The binder covers a surface made mostly of β-strands on a PPC domain-containing protein from Peptacetobacter. This surface offers an open strand edge, exposed tyrosines and scattered charges, which a 65-residue minibinder meets with one strand and several helices.

Target sequence: MEYIKSGNTIAVRIDYDEEVMEKLTELCKKENITSAAVSGIGATKLAELGLYNIETKEYKVTSYTGLYEVGSFMGNITQKDGEPYLHMHITIGDPEKNEVHSGHLNKAVIGATSEIFVTVFDKKIGRQLDEKTGINIFEFEK

Starting binder: QTEKTFDMSTAEGQQQYLEHYAEMYGLDEEEAEALDDEDTPLGRTFARFMEAAVGPEAYALRRRR

Here is the predicted structure of the unmutated complex.
Amino acid sequence: MEYIKSGNTIAVRIDYDEEVMEKLTELCKKENITSAAVSGIGATKLAELGLYNIETKEYKVTSYTGLYEVGSFMGNITQKDGEPYLHMHITIGDPEKNEVHSGHLNKAVIGATSEIFVTVFDKKIGRQLDEKTGINIFEFEK
Amino acid sequence: QTEKTFDMSTAEGQQQYLEHYAEMYGLDEEEAEALDDEDTPLGRTFARFMEAAVGPEAYALRRRR
């Protein structure tokens, strides 16, 4: 992984065989990122996508091996209990097979390159339990 | 393409997902034990990833032993 910072924006390249969630966590710690938006593109050789059903509490994970085009890495970085809290979704495609898959990003191993922008937000955004859904939602500080 | 479903409303389902995660990352026995222990960096990271995926309640049941 290599990156460059300019103003509130970090341009990131996560390289072949590197794992996106691990490297984004590493970046958050090295640069002391409190809150940010994350977006990018790339290609994966292994991707695991999740889908959580808040009613049944079943977590379905699907693992995709082989080269897929990443149409989007989309997510955010927030804080919970003084730790970075990454929430990422991914859309992957294989235009030769006419396939598109989208879901919560569990794991993405880069199969060529990835090109990601992290836009730092200068206020802390936390997380709080939403009783209706059982998930953590944004918590805004004044 | 492989698909698995985990019942995160039960401690057994949460434990099964932890084992899946350990296998997916090729964790050895010591690392897999650390995954279940929030006093370790790996355990805290896993806890945060689980809370982002399924919420805080759905990860915590297996720890109440």
């Amino acid at each position: 992984m290599e990156y460059i910072k300019s103003g509130n924006t970090i341009a990131v390249r996560i390289d072949y065989d590197e794992e996106v969630m691990e490297k984004l966590t590493e970046l958050c710690k090295k640069e002391n990122i409190t809150s940010a938006a994350v977006s990018g593109i790339g290609a994966t050789k292994l991707a695991e996508l999740g889908l959580y059903n808040i009613e049944t509490k079943e977590y379905k994970v699907t693992s995709y091996t082989g080269l897929y085009e990443v149409g989007s890495f989309m997510g955010n970085i927030t804080q919970k209990d003084g730790e970075p809290y990454l929430h990422m979704h991914i859309t992957i495609g294989d235009p030769e097979k006419n396939e598109v898959h989208s879901g919560h990003l569990n794991k993405a191993v880069i199969g060529a390159t990835s090109e990601i922008f992290v836009t730092v937000f200068d206020k802390k955004i936390g997380r709080q339990l939403d009783e209706k859904t059982g998930i953590n939602i944004f918590e805004f500080e004044k | 393409q492989t698909e698995k479903t985990f019942d995160m409303s039960t401690a057994e389902g949460q434990q099964q997902y932890l084992e899946h995660y350990a296998e997916m990352y090729g964790l050895d026995e010591e690392e897999a034990e650390a995954l279940d222990d929030e006093d370790t960096p790996l355990g805290r990271t896993f806890a945060r990833f689980m809370e982002a995926a399924v919420g805080p309640e759905a990860y915590a049941l297996r720890r109440r032993r």

Nothing here is measured in the laboratory; structures and binding outcomes alike are computed predictions. Every swap is made in the binder, on the best design so far, called the current lead.

## Trial 1: Positions 24 and 53

Problem: With M24N/A53W, is binding tightened or loosened?

Solution: Loosened, the prediction says. In the current lead, M24 rests on target E48 and K107, and A53 fits against target Y59 and H104. Tryptophan may be too bulky there, but the variant cannot be placed reliably, and either swap could be responsible.

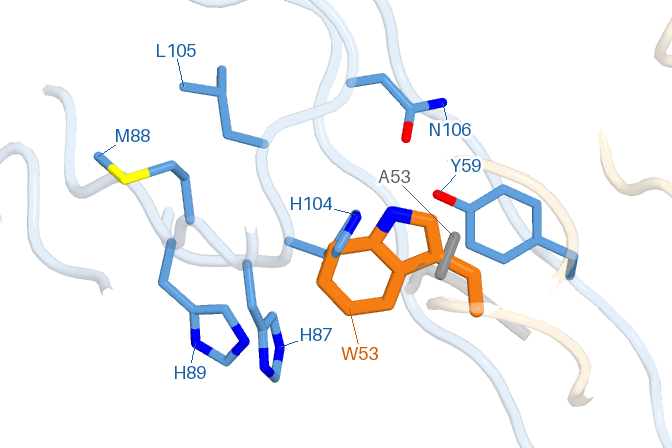
A53W laid onto the earlier design's pose near target Y59 and H104, with the old side chain gray, the new one orange and target residues blue. These views use one predicted model apiece and draw its polar contacts as dashes; a bond that most other predictions lack is treated as absent in the text.

## Trial 2: Positions 3, 48 and 55

Problem: Would E3D/R48F/G55T bind any differently from the current lead?

Solution: Yes, far more weakly, as modelled. Binder E3 and R48 form salt bridges with target K60 and D81, while G55 grazes target G134 and I135. The swaps shorten one charged side chain, neutralize another and enlarge the glycine. No dependable structure shows which matters.

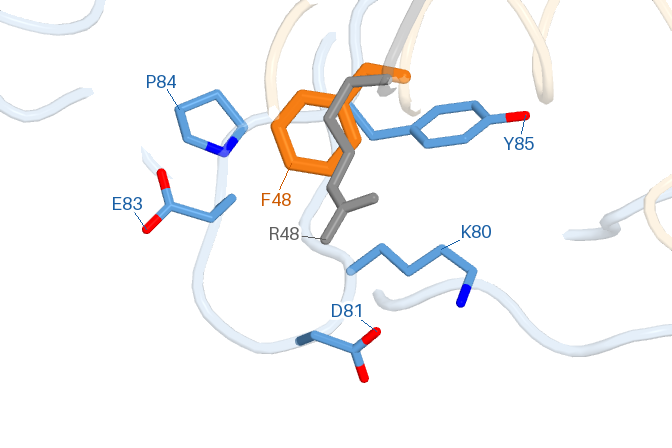
R48F near target K80, D81 and E83.

## Trial 3: Position 1

Problem: Before Q1S goes on an order sheet, does it hurt binding?

Solution: No, it is predicted to be essentially neutral, and the current lead stays. Serine keeps glutamine's contact with target Y64 but loses its hydrogen bond to target Y68, so that bond seems dispensable.

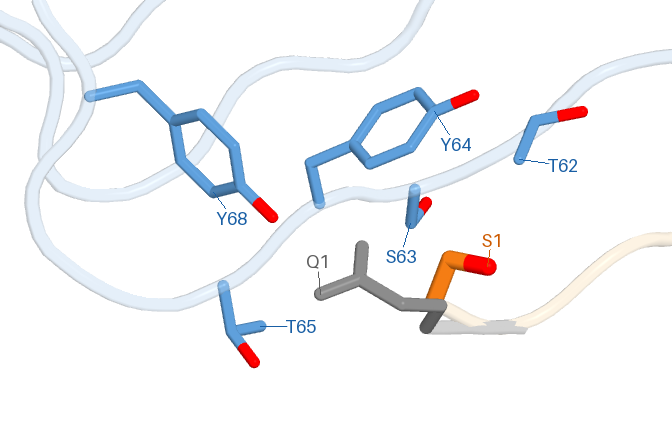
Q1S near target Y64 and Y68.

## Trial 4: Positions 3, 25 and 48

Problem: Does E3F/Y25Q/R48Y give better affinity than the current lead has?

Solution: No, poorer predicted affinity. Aromatic rings cannot reproduce the salt bridges to target K60 and D81, and glutamine replaces a ring lying against target K107. Lost charge pairing is a possible cause, though the new contacts are uncertain.

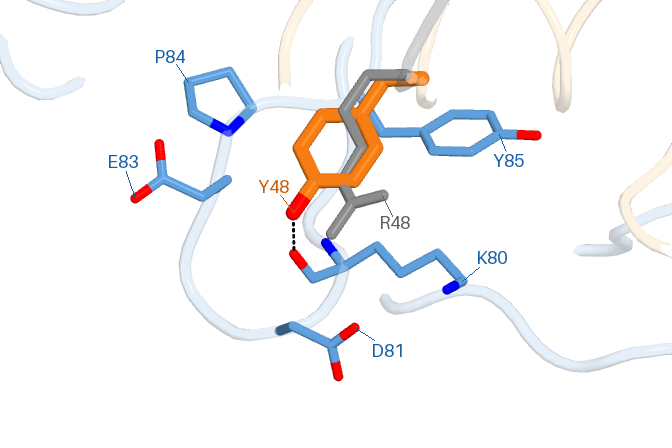
R48Y near target D81, E83 and Y85.

## Trial 5: Positions 17 and 25

Problem: Does Y17F/Y25N strengthen or weaken the complex?

Solution: It strengthens the modelled complex, and both swaps are kept. F17 still lies against target Y59 but lacks the hydroxyl that bonded to target N106. N25 only brushes target K107, where tyrosine packed.

Elsewhere, binder M8, F49 and P56 gain contacts with target Y52, N106 and I135, respectively, while F49 leaves target M21 and A53 leaves target H104. The interface may settle more comfortably, but neither swap can be credited alone.

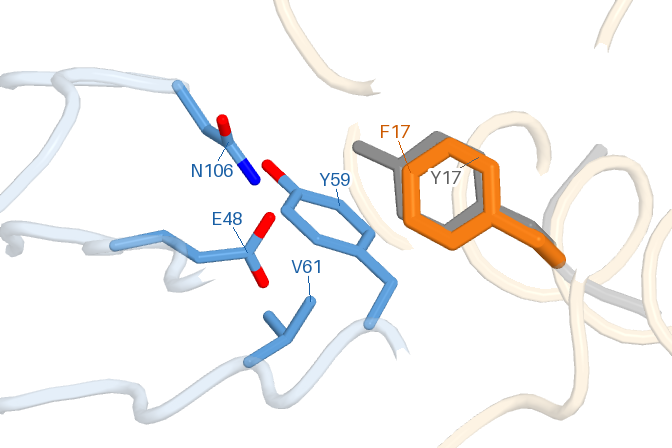
Y17F near target Y59, V61 and N106.

## Trial 6: Positions 1, 48 and 53

Problem: True or false: Q1W/R48Q/A53Y strengthens binding.

Solution: False; predicted binding gets weaker. Q1 touches target Y64, R48 pairs with target D81, and A53 sits against target Y59. The variant has no trustworthy placement, but a second setback involving a large ring at 53 suggests limited room.

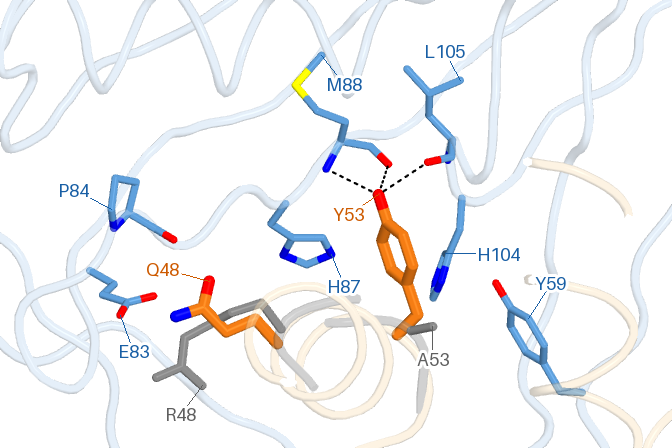
A53Y and R48Q near target Y59, E83 and H104.

## Trial 7: Positions 8 and 54

Problem: With M8G/V54L, does binding tighten or loosen?

Solution: It loosens greatly in the prediction. Binder M8 and V54 both press against target Y52 and Y59. Glycine removes a hydrophobic side chain, and leucine reshapes the other. Either could spoil the fit around these tyrosines, although the resulting geometry is unclear.

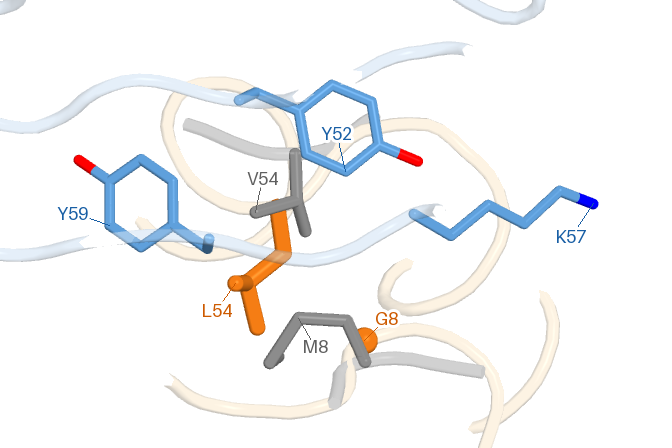
V54L and M8G near target Y52, K57 and Y59.

## Trial 8: Position 48

Problem: Would R48P change how well the binder holds the target?

Solution: Yes, it is expected to hold far more weakly. Arginine pairs with target D81, despite the nearby positive charge of target K80. Proline removes that pairing and lacks the backbone NH a helix needs. It may distort the third helix, which also carries binder E51 through V54, but no reliable structure confirms this.

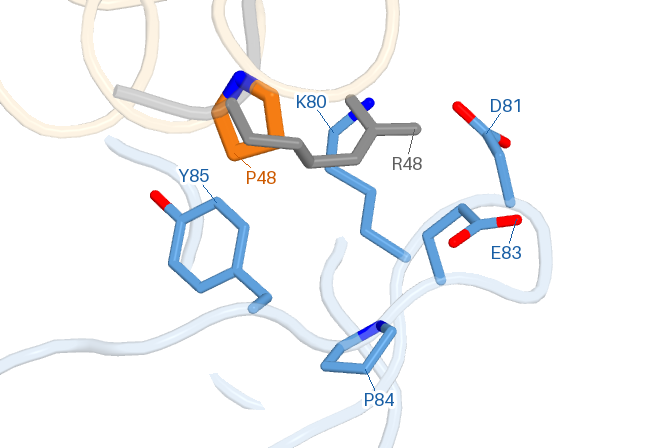
R48P near target K80, D81 and Y85.

## Trial 9: Positions 49 and 54

Problem: Does F49H/V54W improve on the current lead's affinity?

Solution: No, computed affinity is poorer. F49 leans on target N106, and V54 nestles against target Y52 and Y59. Histidine is more polar and tryptophan much larger, and where they settle is uncertain. Both enlargements of V54 accompany losses, suggesting a snug site.

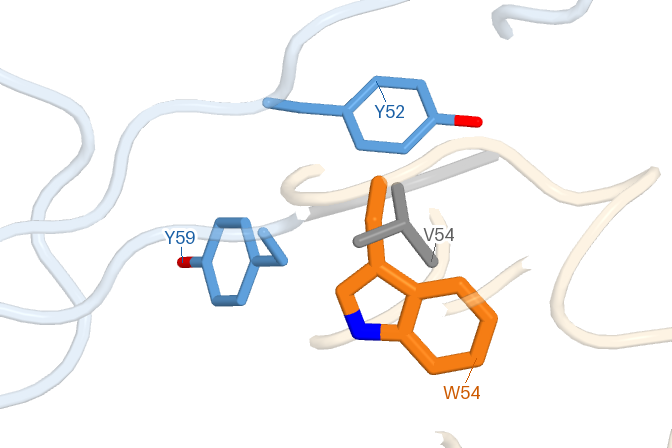
V54W near target Y52 and Y59.

## Trial 10: Positions 4 and 55

Problem: Does K4F/G55Y make the complex stronger or weaker?

Solution: Weaker, by prediction. Position 4 keeps its backbone bond to target V61. Y55 packs against target Y52, I54, G134 and I135, where glycine hardly made contact, while binder E57 leaves target L129. More contact need not help: this loop may depend on the backbone shapes that glycine allows.

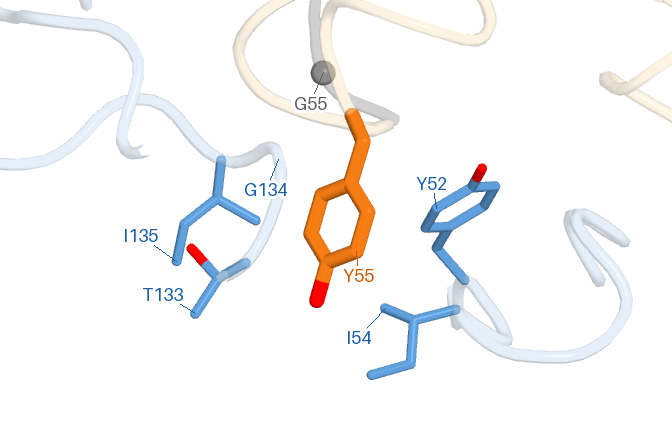
G55Y near target Y52, I54, G134 and I135.

## Trial 11: Position 28

Problem: True or false: D28S strengthens binding.

Solution: False; computed binding is essentially unchanged, and D28 stays. Neither side chain at this loop position steadily touches the target. Binder E51 gains packing against target Y85, without evident benefit.

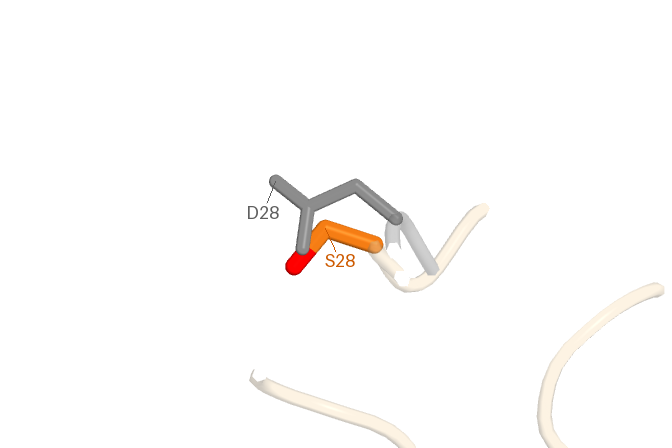
D28S, with no target residue close enough to draw.

## Trial 12: Positions 4, 45 and 46

Problem: With K4L/T45E/F46Y, is binding tightened or loosened?

Solution: Tightened, as modelled, and all three swaps carry forward. L4 retains the backbone bond to target V61, while positions 45 and 46 make no lasting target contact before or after.

Nearby, binder R48 moves onto target E83, giving up its salt bridge to target D81 but escaping the like charge of target K80. Binder E51 gains a hydrogen bond to target N136, and E57 shifts from target L129 to G134. The benefit may therefore be indirect.

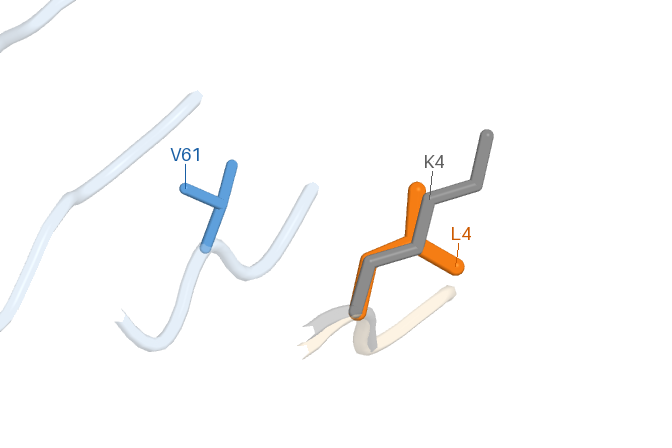
K4L beside target V61.

## Trial 13: Positions 17, 45 and 64

Problem: Would F17Y/E45L/R64Q bind any differently from the current lead?

Solution: No, essentially no differently in the prediction, so none is kept. The restored hydroxyl at 17 bonds to target E48 and N106, L45 grazes target T25, and position 64 still has no steady contact. Binder E3 loses its salt bridge to target K60. New hydrogen bonds may merely repay the cost of displacing water.

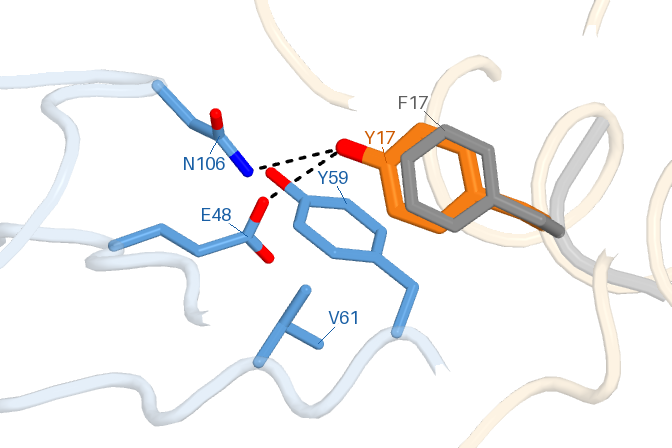
F17Y near target E48, Y59 and N106.

## Trial 14: Position 7

Problem: Before anyone orders D7N, does it hurt binding?

Solution: No, its computed effect is about neutral, and D7 stays. Aspartate and asparagine both just skim target K57, so the negative charge apparently contributes little.

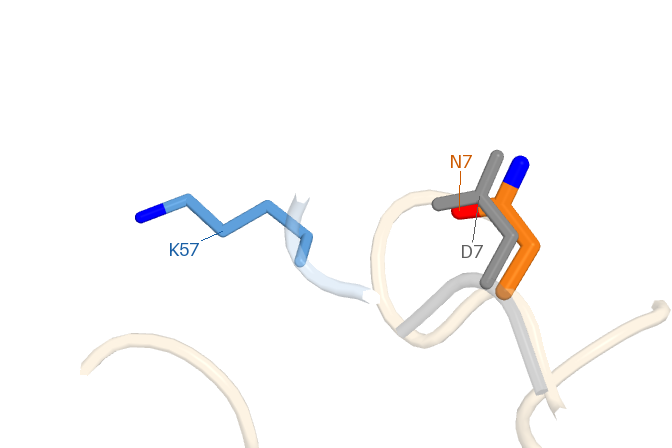
D7N beside target K57.

## Trial 15: Position 14

Problem: Does Q14H give better affinity than the current lead has?

Solution: Yes, far better predicted affinity, and it joins the current lead. Neither glutamine nor histidine steadily contacts the target, yet binder A58 and L61 now reach target Y52 and K57. Histidine in the first helix may help position the fourth, though its own contacts do not explain the gain.

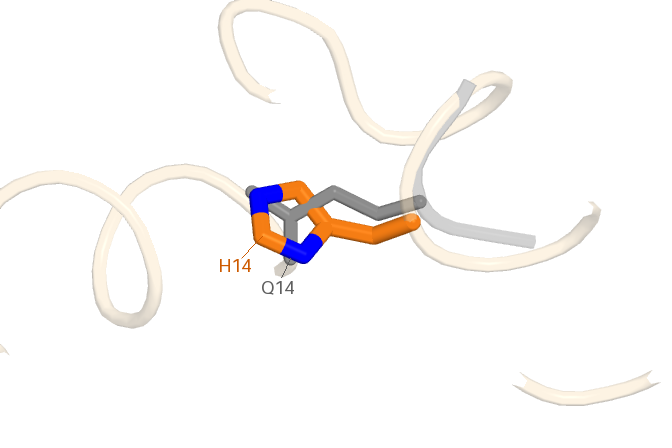
Q14H, with no target residue near enough to show.

## Trial 16: Positions 44 and 49

Problem: Does R44Y/F49V strengthen or weaken the complex?

Solution: It weakens the predicted complex. Y44 reaches target E83, where arginine had no steady contact, and binder R48 gains hydrogen bonds to the backbone of target K80 and E83. However, the smaller V49 loses target N106, and binder E51 loses its bond to target N136. These losses may outweigh the additions.

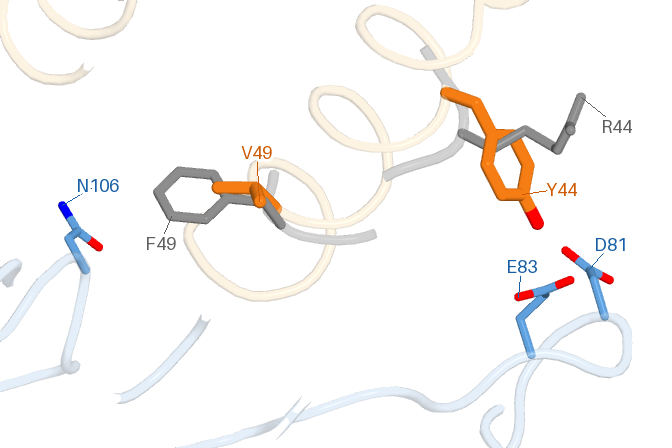
R44Y and F49V near target D81, E83 and N106.

## Trial 17: Positions 4 and 7

Problem: True or false: L4Y/D7N strengthens binding.

Solution: False; modelled binding hardly changes, and neither swap is kept. N7 grazes target K57, as aspartate did. Position 4 bonds to target V61 through its backbone, which probably explains why tyrosine serves as well as leucine.

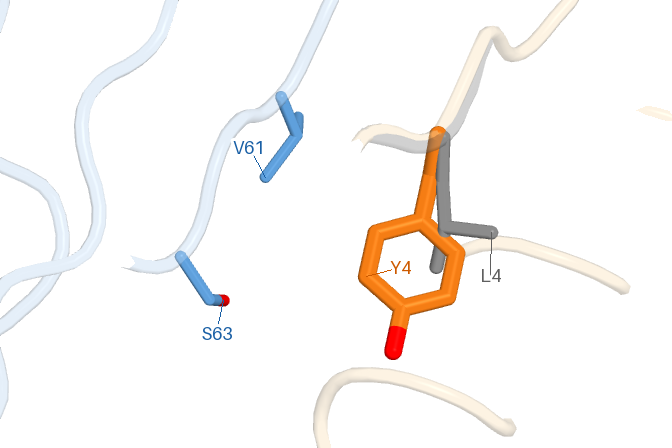
L4Y near target V61 and S63.

## Trial 18: Positions 1, 6 and 57

Problem: With Q1E/F6Y/E57V, is binding tighter or looser?

Solution: Looser, by prediction. Y6 preserves the contacts with target Y59 and V61, and V57 keeps the backbone bond to target G134 while adding contact with target L129. E1 still touches target T62 and Y64 but brings a negative charge near target E99. Repulsion is plausible, though it is not tested alone.

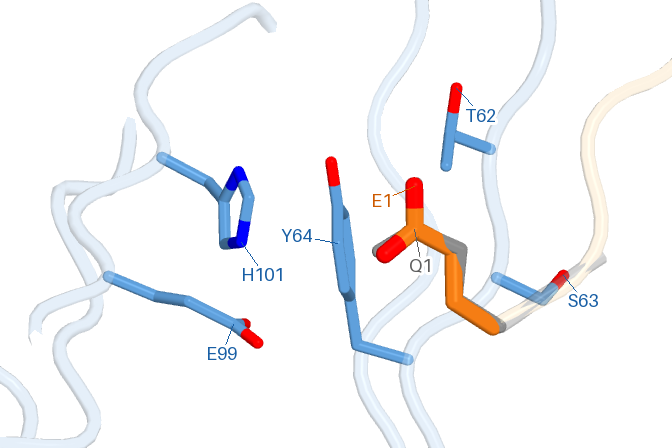
Q1E near target T62, Y64 and E99.

## What the target wants

The best design comes from trial 15. It carries K4L/Q14H/Y17F/Y25N/T45E/F46Y and is predicted to bind far better than the start.

Final binder: QTELTFDMSTAEGHQQFLEHYAEMNGLDEEEAEALDDEDTPLGREYARFMEAAVGPEAYALRRRR

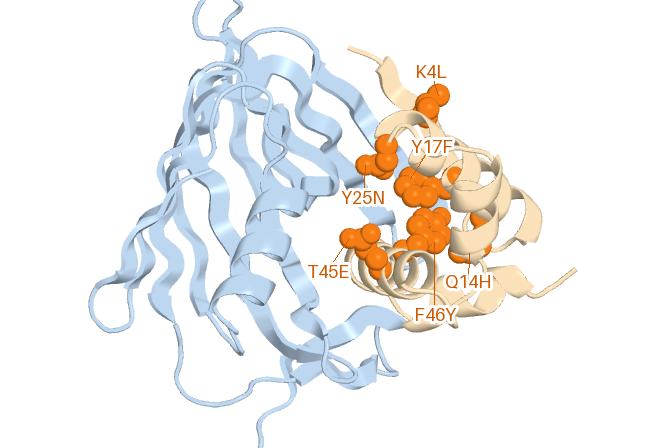
The final complex, with the target pale blue, the binder pale orange and side chains that differ from the start as orange spheres.

The predictions favor a binder whose backbone at positions 2, 4, 6 and 8 pairs with target S63, V61, Y59 and K57. Around target Y52 and Y59, they favor fitted hydrophobic groups: methionine at binder position 8, a ring at 17, a small alanine at 53 and a compact valine at 54, followed by glycine.

Along the third helix, the favored design places arginine 48 against target E83 and Y85, phenylalanine 49 against target N106, and glutamate 51 between target K80 and N136. Histidine at 14 is the clearest single gain, despite having no steady target contact.

The predictions argue against proline at 48. More tentatively, because these swaps come in groups, they disfavor extra bulk at 53 to 55, glycine at 8, other replacements of R48 or F49, and a negative charge at position 1.